# Mutating a minibinder against an Amycolatopsis DUF3562 protein

The target is a DUF3562 domain-containing protein from Amycolatopsis.

Target sequence: MTHHPDMDELATKGEDESFEALASRLIDEYGTERRDDVEAAVAAERRRLDEAEVRSFLPVLVERAVRDRLEQA

Starting minibinder: SIEKLIEESAKSFAKMLKESGSELFIKVAEEFEKSGKSKKVLDALGNIFNFYQNGFYKRAEEYAKALLEYLKQ

The predicted pose of the binder on its target:
Amino acid sequence: MTHHPDMDELATKGEDESFEALASRLIDEYGTERRDDVEAAVAAERRRLDEAEVRSFLPVLVERAVRDRLEQA
Amino acid sequence: SIEKLIEESAKSFAKMLKESGSELFIKVAEEFEKSGKSKKVLDALGNIFNFYQNGFYKRAEEYAKALLEYLKQ
């Protein structure tokens, strides 16, 4: 009898990889001149939100916060 | 609060799943509504969202099936 795959085996990419993809998307959208601003904002919002117990929604929350921050400038 | 923002994001995604026309994803949304703030189900919903955001639709389906099997136990 074949076991069903474990949910962990099916899990998405690691948290760091997800945030690297996010930064790349935002740099493409806001322009390479904003690269340092994007990377700094992503790092800052990750630190701010790091206490969350449910980790899989963090890329969504960080993206929202970073976009708000970049558009205030 | 971070938890409130995660719940709001999850509710929005669950609504999308109920409108998807897929019985599989509709069942996932229904289990989320029954479970409330269960960390396991919230984290799983976030993983499904990440698969969709990155275009991995078949993996999202496989993960959803694994979630529903896990919940039967």

Every structure and binding outcome here comes from computational prediction, not from measurement.

Candidate 1. What do the binder mutations I to M at position 2, D to L at position 43 and G to L at position 46 do to the interaction? Prediction: they loosen it. In the starting binder, I2 of helix 1 rests against target L49. In helix 3, D43 hydrogen-bonds to target S56, and G46 grazes target S56 and F57. A leucine side chain cannot hydrogen-bond and may be too bulky to replace glycine, but the candidate has no reliable pose to show which mutation matters. The starting design remains the current lead.

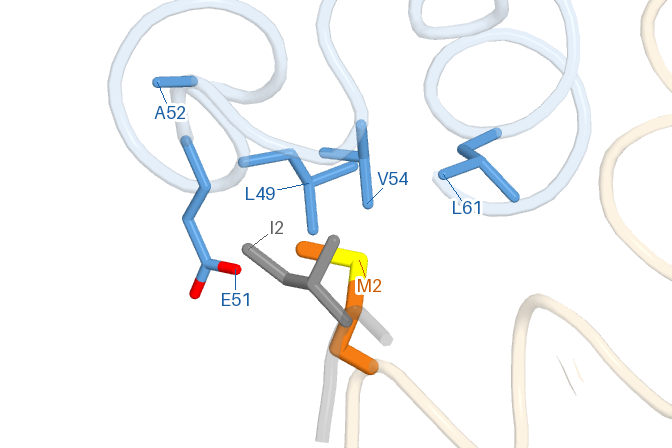
I to M at binder position 2, with the old side chain gray, the new one orange and target residues including L49, V54 and L61 blue. Dashes in these pictures mark polar contacts in a single prediction; the discussion ignores those that don't recur across predictions.

Candidate 2. Is a binder with I to M at position 2, N to L at position 47 and F to M at position 51 tighter or looser than the current lead? Prediction: looser. Along with I2, this replaces two helix 3 residues: N47, which lies against target S56, and F51, which meets target L10. Losing the amide or the aromatic ring could be costly, but the modelled complex is too uncertain to say.

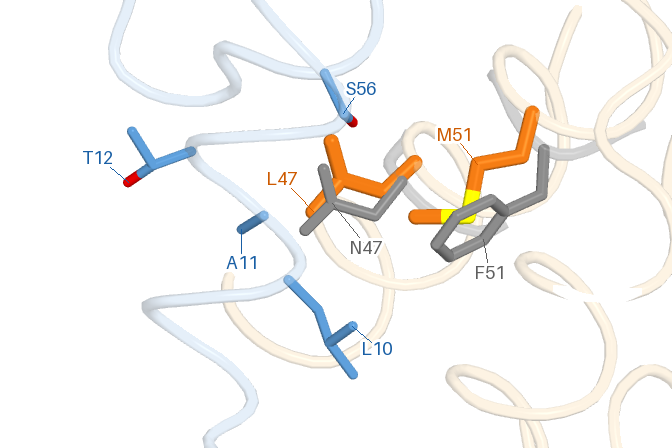
N to L at binder position 47 and F to M at position 51, with target L10, A11, T12 and S56.

Candidate 3. How would I to S at position 2 change the binder's engagement with the target? Prediction: it strengthens engagement. Where isoleucine touches target L49, serine meets target L61. Binder L5 gains contact with target V60 and R64, and binder F13 with target F57, although other contacts go, including binder I6 with target V54. The smaller side chain may let helix 1 settle better along the target helix. This becomes the current lead.

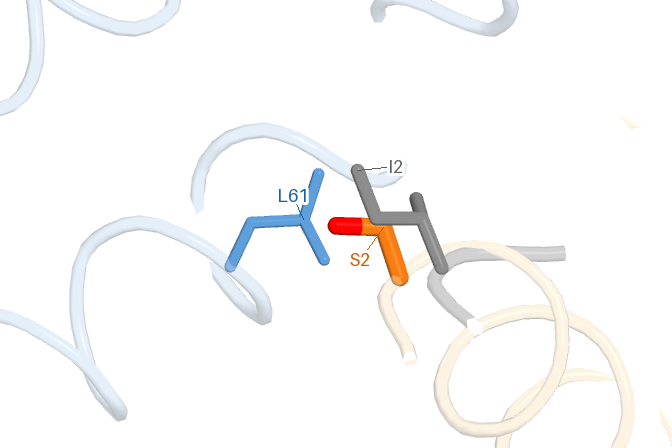
I to S at binder position 2 beside target L61, with the old binder overlaid on the new pose.

Candidate 4. Would N to L at position 54 make this a better or a worse binder? Prediction: worse. In helix 3, the asparagine touches target A21, while leucine also reaches target L22 and R25. However, the pose shifts, pulling binder S2 off target L61 and binder L5 off target V60 and L61. The extra local packing seems to come at the expense of helix 1.

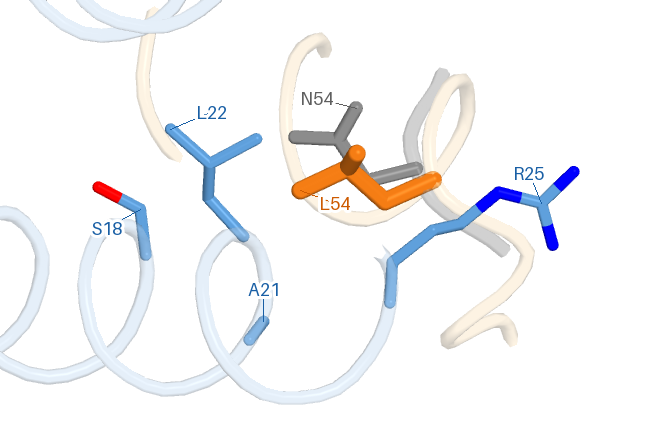
N to L at binder position 54 with target S18, A21, L22 and R25, the old binder overlaid on the new pose.

Candidate 5. Would E to Y at position 62 leave the design binding any differently from the current lead? Prediction: yes, far more weakly. This helix 4 glutamate only brushes target P5 and L10, and the tyrosine version cannot be placed on the target with confidence. Such light contacts do not explain so large a loss.

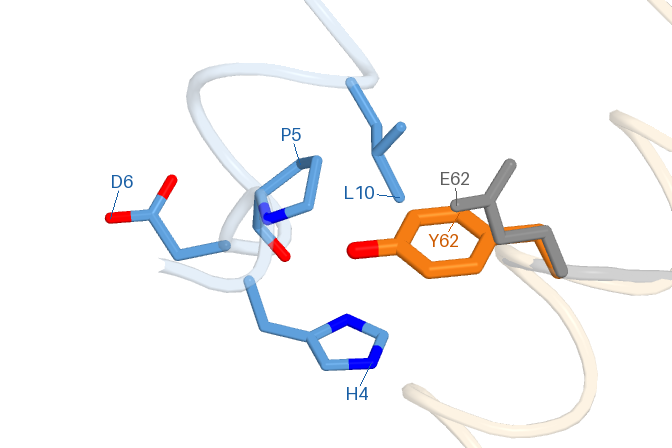
E to Y at binder position 62 with target H4, P5, D6 and L10, the candidate overlaid on the earlier pose.

Candidate 6. What do I to W at position 6, A to W at position 10 and D to Y at position 43 do to the interaction? Prediction: they loosen it greatly. Binder I6 and A10 both sit against target F57, while binder D43 hydrogen-bonds to target S56 and the backbone of target R55. No dependable pose emerges after the mutations. Large rings plausibly crowd this patch and disrupt its hydrogen bonds, though their separate effects are unknown.

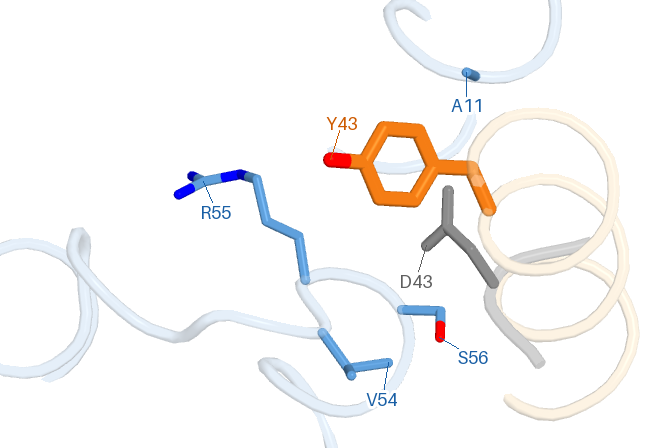
D to Y at binder position 43, with target A11, V54, R55 and S56.

Candidate 7. Compared with the current lead, does D to N at position 43 give a tighter or a looser binder? Prediction: looser. Asparagine keeps the hydrogen bonds to target S56, but loses the bond to the target R55 backbone and the contact with target V54. The pose moves, and helix 1 gives up contacts too. Because the two side chains are so alike in size, the result suggests that this site prefers a carboxylate, a good acceptor for backbone NH groups.

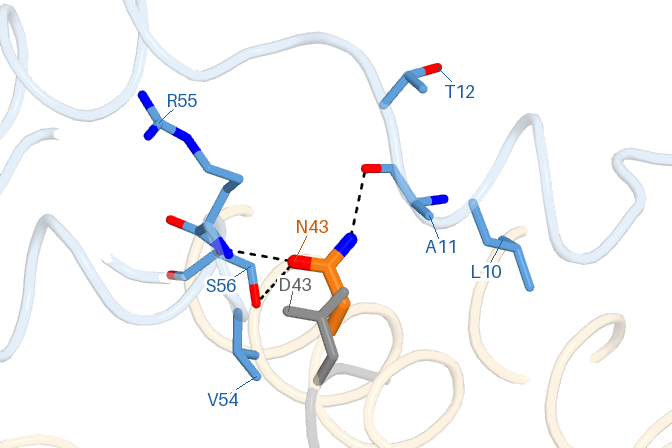
D to N at binder position 43, with target residues including V54, R55 and S56.

Candidate 8. How would K to P at position 39 change engagement? Prediction: it strengthens it. This helix 3 lysine touches target E53 and V54 and forms a salt bridge with the glutamate. Proline keeps only the packing against target E53. Elsewhere, binder L42 gains target F57 and binder L67 regains target M7, while binder Y63 loses a hydrogen bond to that methionine's backbone. A rigid residue may help seat the helix, and the salt bridge appears dispensable. P39 joins S2 in the current lead.

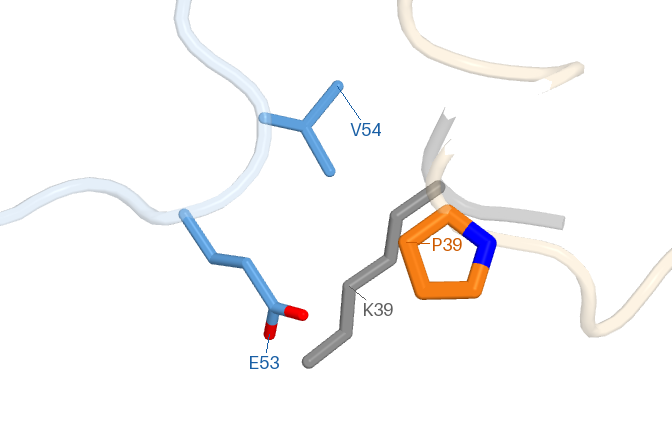
K to P at binder position 39, with target E53 and V54.

Candidate 9. Would E to M at position 3, N to Y at position 47 and Q to V at position 53 leave this a worse binder than the current lead, or a better one? Prediction: much worse. Binder position 3 has no consistent target contact either way, and position 53 loses only a glancing touch with target R25. Binder Y47 keeps the asparagine's contacts with target A11 and S56 and adds a hydrogen bond to target E15, while binder N54 loses one to target S18. Location makes position 47 the main suspect, but this candidate does not isolate it.

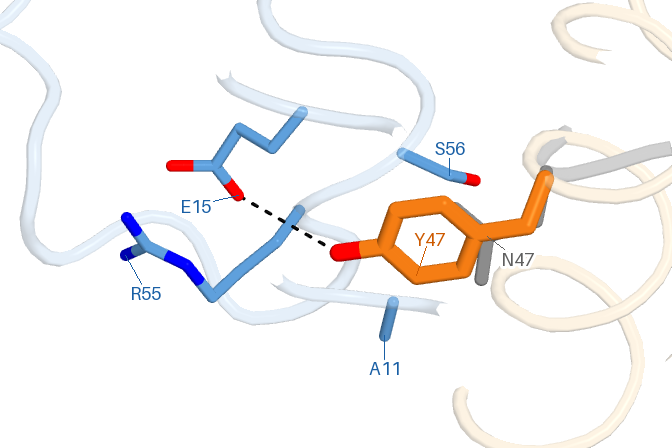
N to Y at binder position 47, with target A11, E15, R55 and S56.

Candidate 10. Would M to T at position 16, G to P at position 36 and P to L at position 39 make the design bind any differently? Prediction: yes, more strongly. Binder positions 16, in helix 1, and 36, in a loop, have no lasting target contact before or after. Binder L39 touches target E53 as proline does. The hydrogen bonds from binder D43 to target R55 and from binder N54 to target S18 disappear, so the contacts do not explain the gain. All three mutations enter the current lead.

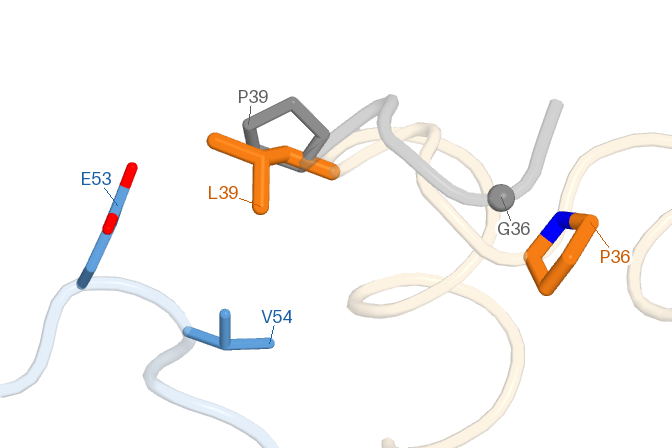
P to L at binder position 39 and G to P at position 36, with target E53 and V54.

Candidate 11. What does F to H at position 56 do to the interaction? Prediction: it loosens it sharply. This binder loop phenylalanine lies against target E17, whereas histidine meets target A21. The binder shifts, and its L5 leaves target V60, L61 and R64. The larger, less polar ring may help hold the whole binder in register.

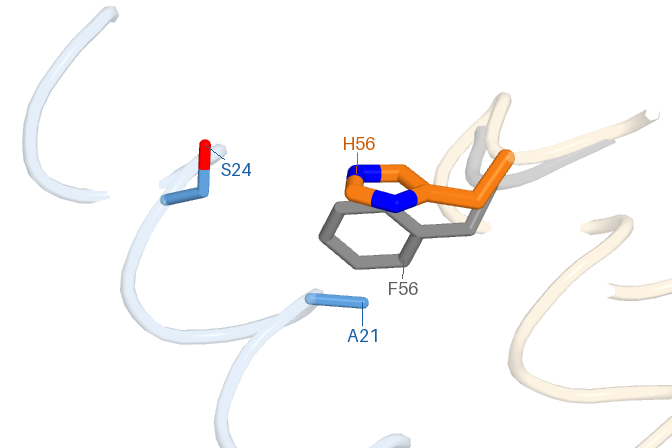
F to H at binder position 56 with target A21 and S24, the old binder overlaid on the new pose.

Candidate 12. Is the binder tighter or looser with L to Q at position 5? Prediction: looser. Leucine nestles against target V60, L61 and R64. Glutamine keeps the latter two and hydrogen-bonds to the arginine, but loses the valine. On this largely hydrophobic patch, a new polar bond apparently does not repay the lost packing.

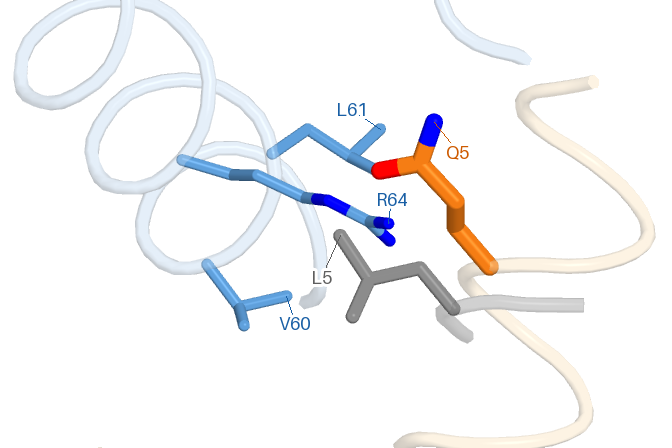
L to Q at binder position 5, with target V60, L61 and R64.

Candidate 13. How would N to Y at position 47, F to Y at position 51 and Y to E at position 70 change engagement? Prediction: they weaken it. Binder Y47 still meets target A11 and S56. Binder Y51 keeps the ring's contacts with target L10 and G14 and adds hydrogen bonds to their backbones. In helix 4, E70 skims the target's N-terminus, where tyrosine has no consistent contact. Burying extra polar groups may carry a cost, but the contacts give no clear cause.

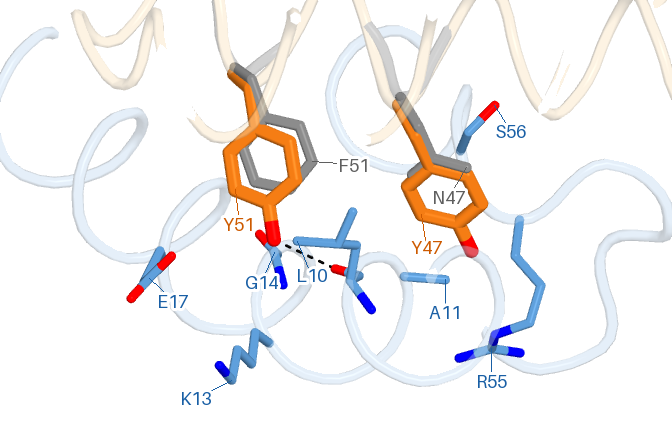
F to Y at binder position 51 and N to Y at position 47, with target residues including L10, A11, G14 and S56.

Candidate 14. With F to R at position 13, L to P at position 39 and A to L at position 66, would the design be worse at binding the target, or better? Prediction: better. In helix 1, R13 retains contact with target F57 but drops target V60. Binder P39 stays against target E53, and L66 in helix 4 touches target M7, as alanine does. The hydrogen bonds from binder D43 to target R55 and from binder N54 to target S18 return. Leucine may cover the methionine more fully, but no single mutation can take the credit. All three are carried into the current lead.

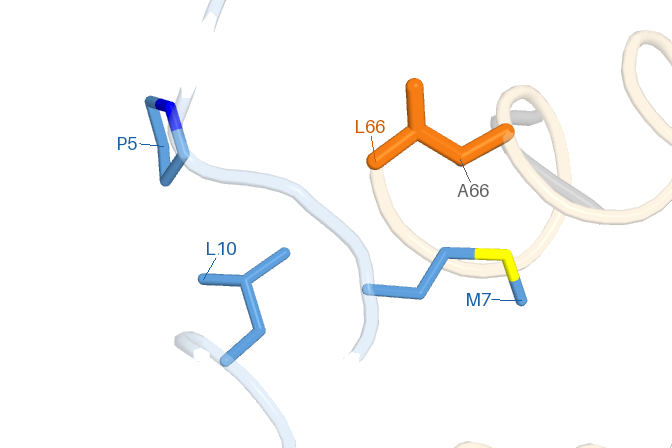
A to L at binder position 66, with target P5, M7 and L10.

Candidate 15. Would N to Y at position 47, on its own, leave the design binding any differently? Prediction: yes, far more weakly. As in candidate 9, tyrosine keeps target A11 and S56 and hydrogen-bonds to target E15, while binder N54 loses its bond to target S18. That loss is unlikely to be the whole cause, since candidate 10 tolerates it. Every replacement tried at position 47 belongs to a candidate predicted to be weaker, suggesting that a compact polar side chain fits here.

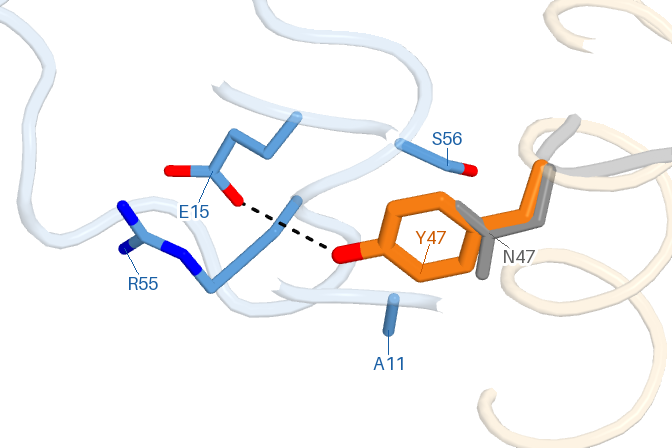
N to Y at binder position 47, shown with target A11, E15, R55 and S56.

Candidate 16. What does F to I at position 56 do to the interaction? Prediction: it loosens it greatly. Phenylalanine rests on target E17, which isoleucine hardly reaches. Taken with the histidine result, this suggests that neither hydrophobicity nor a ring is enough alone, and that the binder loop benefits from a broad, nonpolar aromatic face.

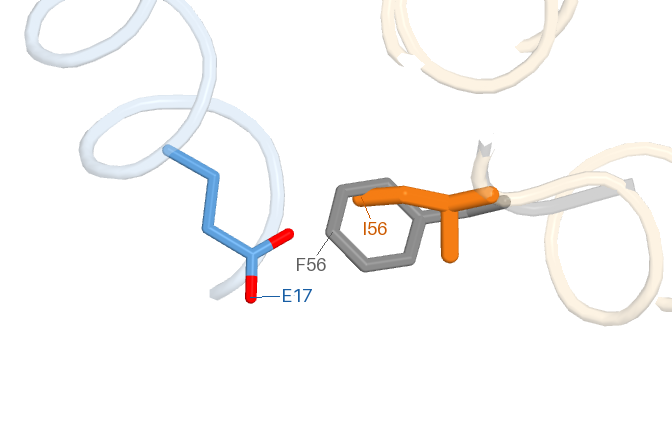
F to I at binder position 56, with target E17.

Candidate 17. Do L to Q at position 5, Y to M at position 63 and Y to E at position 70 give a tighter or a looser binder than the current lead? Prediction: far looser. Binder Q5 again trades packing with target V60 for a hydrogen bond to target R64. In helix 4, M63 keeps target M7 and L10 and adds target A11, while E70 only grazes target M7. Binder N54 loses its bond to target S18. Glutamine probably contributes, given candidate 12, but the shares cannot be separated.

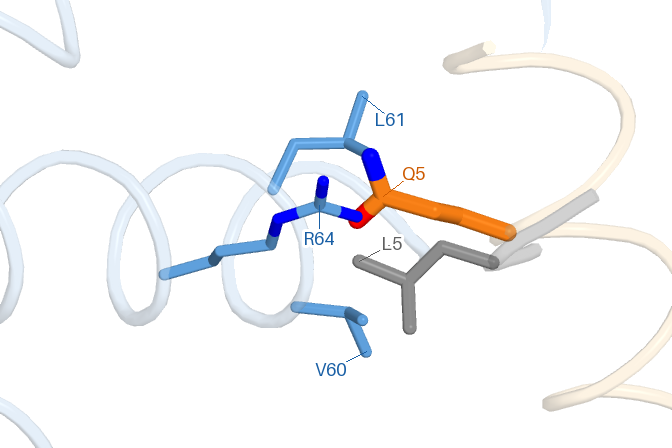
L to Q at binder position 5, shown with target V60, L61 and R64.

Candidate 18. How would Y to M at position 63 alone change engagement? Prediction: it weakens it severely. Methionine preserves the contacts with target M7 and L10 and adds target A11. In the binder's helix 3, however, L42 loses target F57, D43 loses target V54, and N54 loses its hydrogen bond to target S18. The rigid tyrosine ring may brace the interface in a way that a flexible chain cannot.

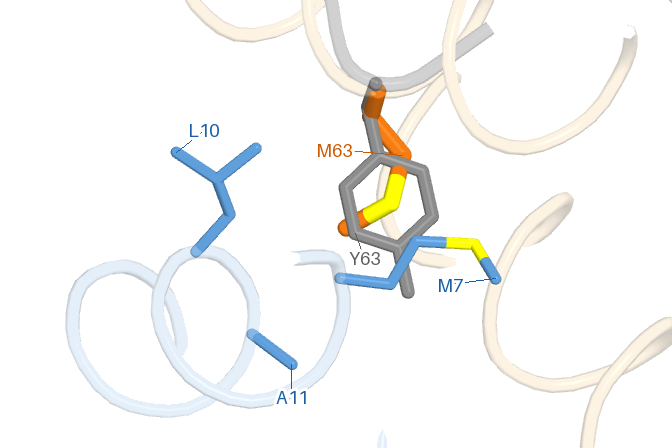
Y to M at binder position 63, with target M7, L10 and A11.

The best design overall is candidate 14, which has a confidently modelled interface and is predicted to bind far better than the start. It carries I to S at position 2, F to R at position 13, M to T at position 16, G to P at position 36, K to P at position 39 and A to L at position 66.

Final sequence: SSEKLIEESAKSRAKTLKESGSELFIKVAEEFEKSPKSPKVLDALGNIFNFYQNGFYKRAEEYAKLLLEYLKQ

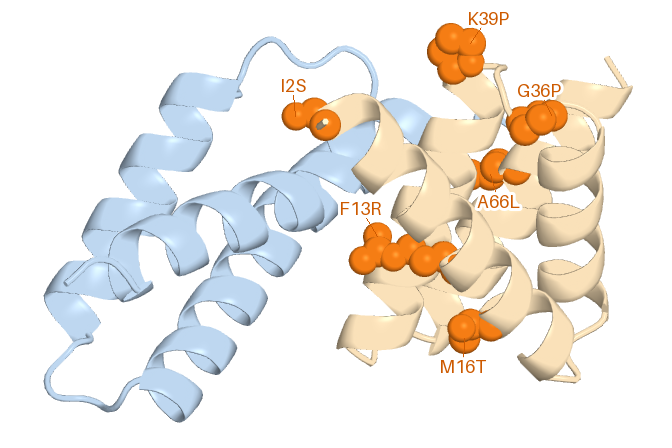
The whole final complex, with the target pale blue, the binder pale orange and side chains that differ from the start as orange spheres.

So what does this target want from a binder? On helix 1, the predictions favor a small serine at position 2, which in the final model hydrogen-bonds to target R64. They also favor a hydrophobic L5 against target V60, L61 and R64, with binder I6, S9, A10 and R13 lining target F57. On helix 3, they favor a compact polar centre, with D43, N47 and N50 gathered around target S56. Proline or leucine serves at binder position 39, with no salt bridge needed.

Facing the target's N-terminal stretch, the predictions favor keeping the binder's aromatic rings: F51 on target L10 and G14, and especially F56 on target E17 and Y63 on target M7 and L10. Binder R59 forms a salt bridge with target E17, and binder L66 and L67 add hydrophobic cover for target M7. The predictions argue against removing the charge at binder position 43, replacing F56 or Y63, and introducing glutamine at 5, leucine at 54 or tyrosine at 47 or 62, even where the new side chain gains a contact of its own.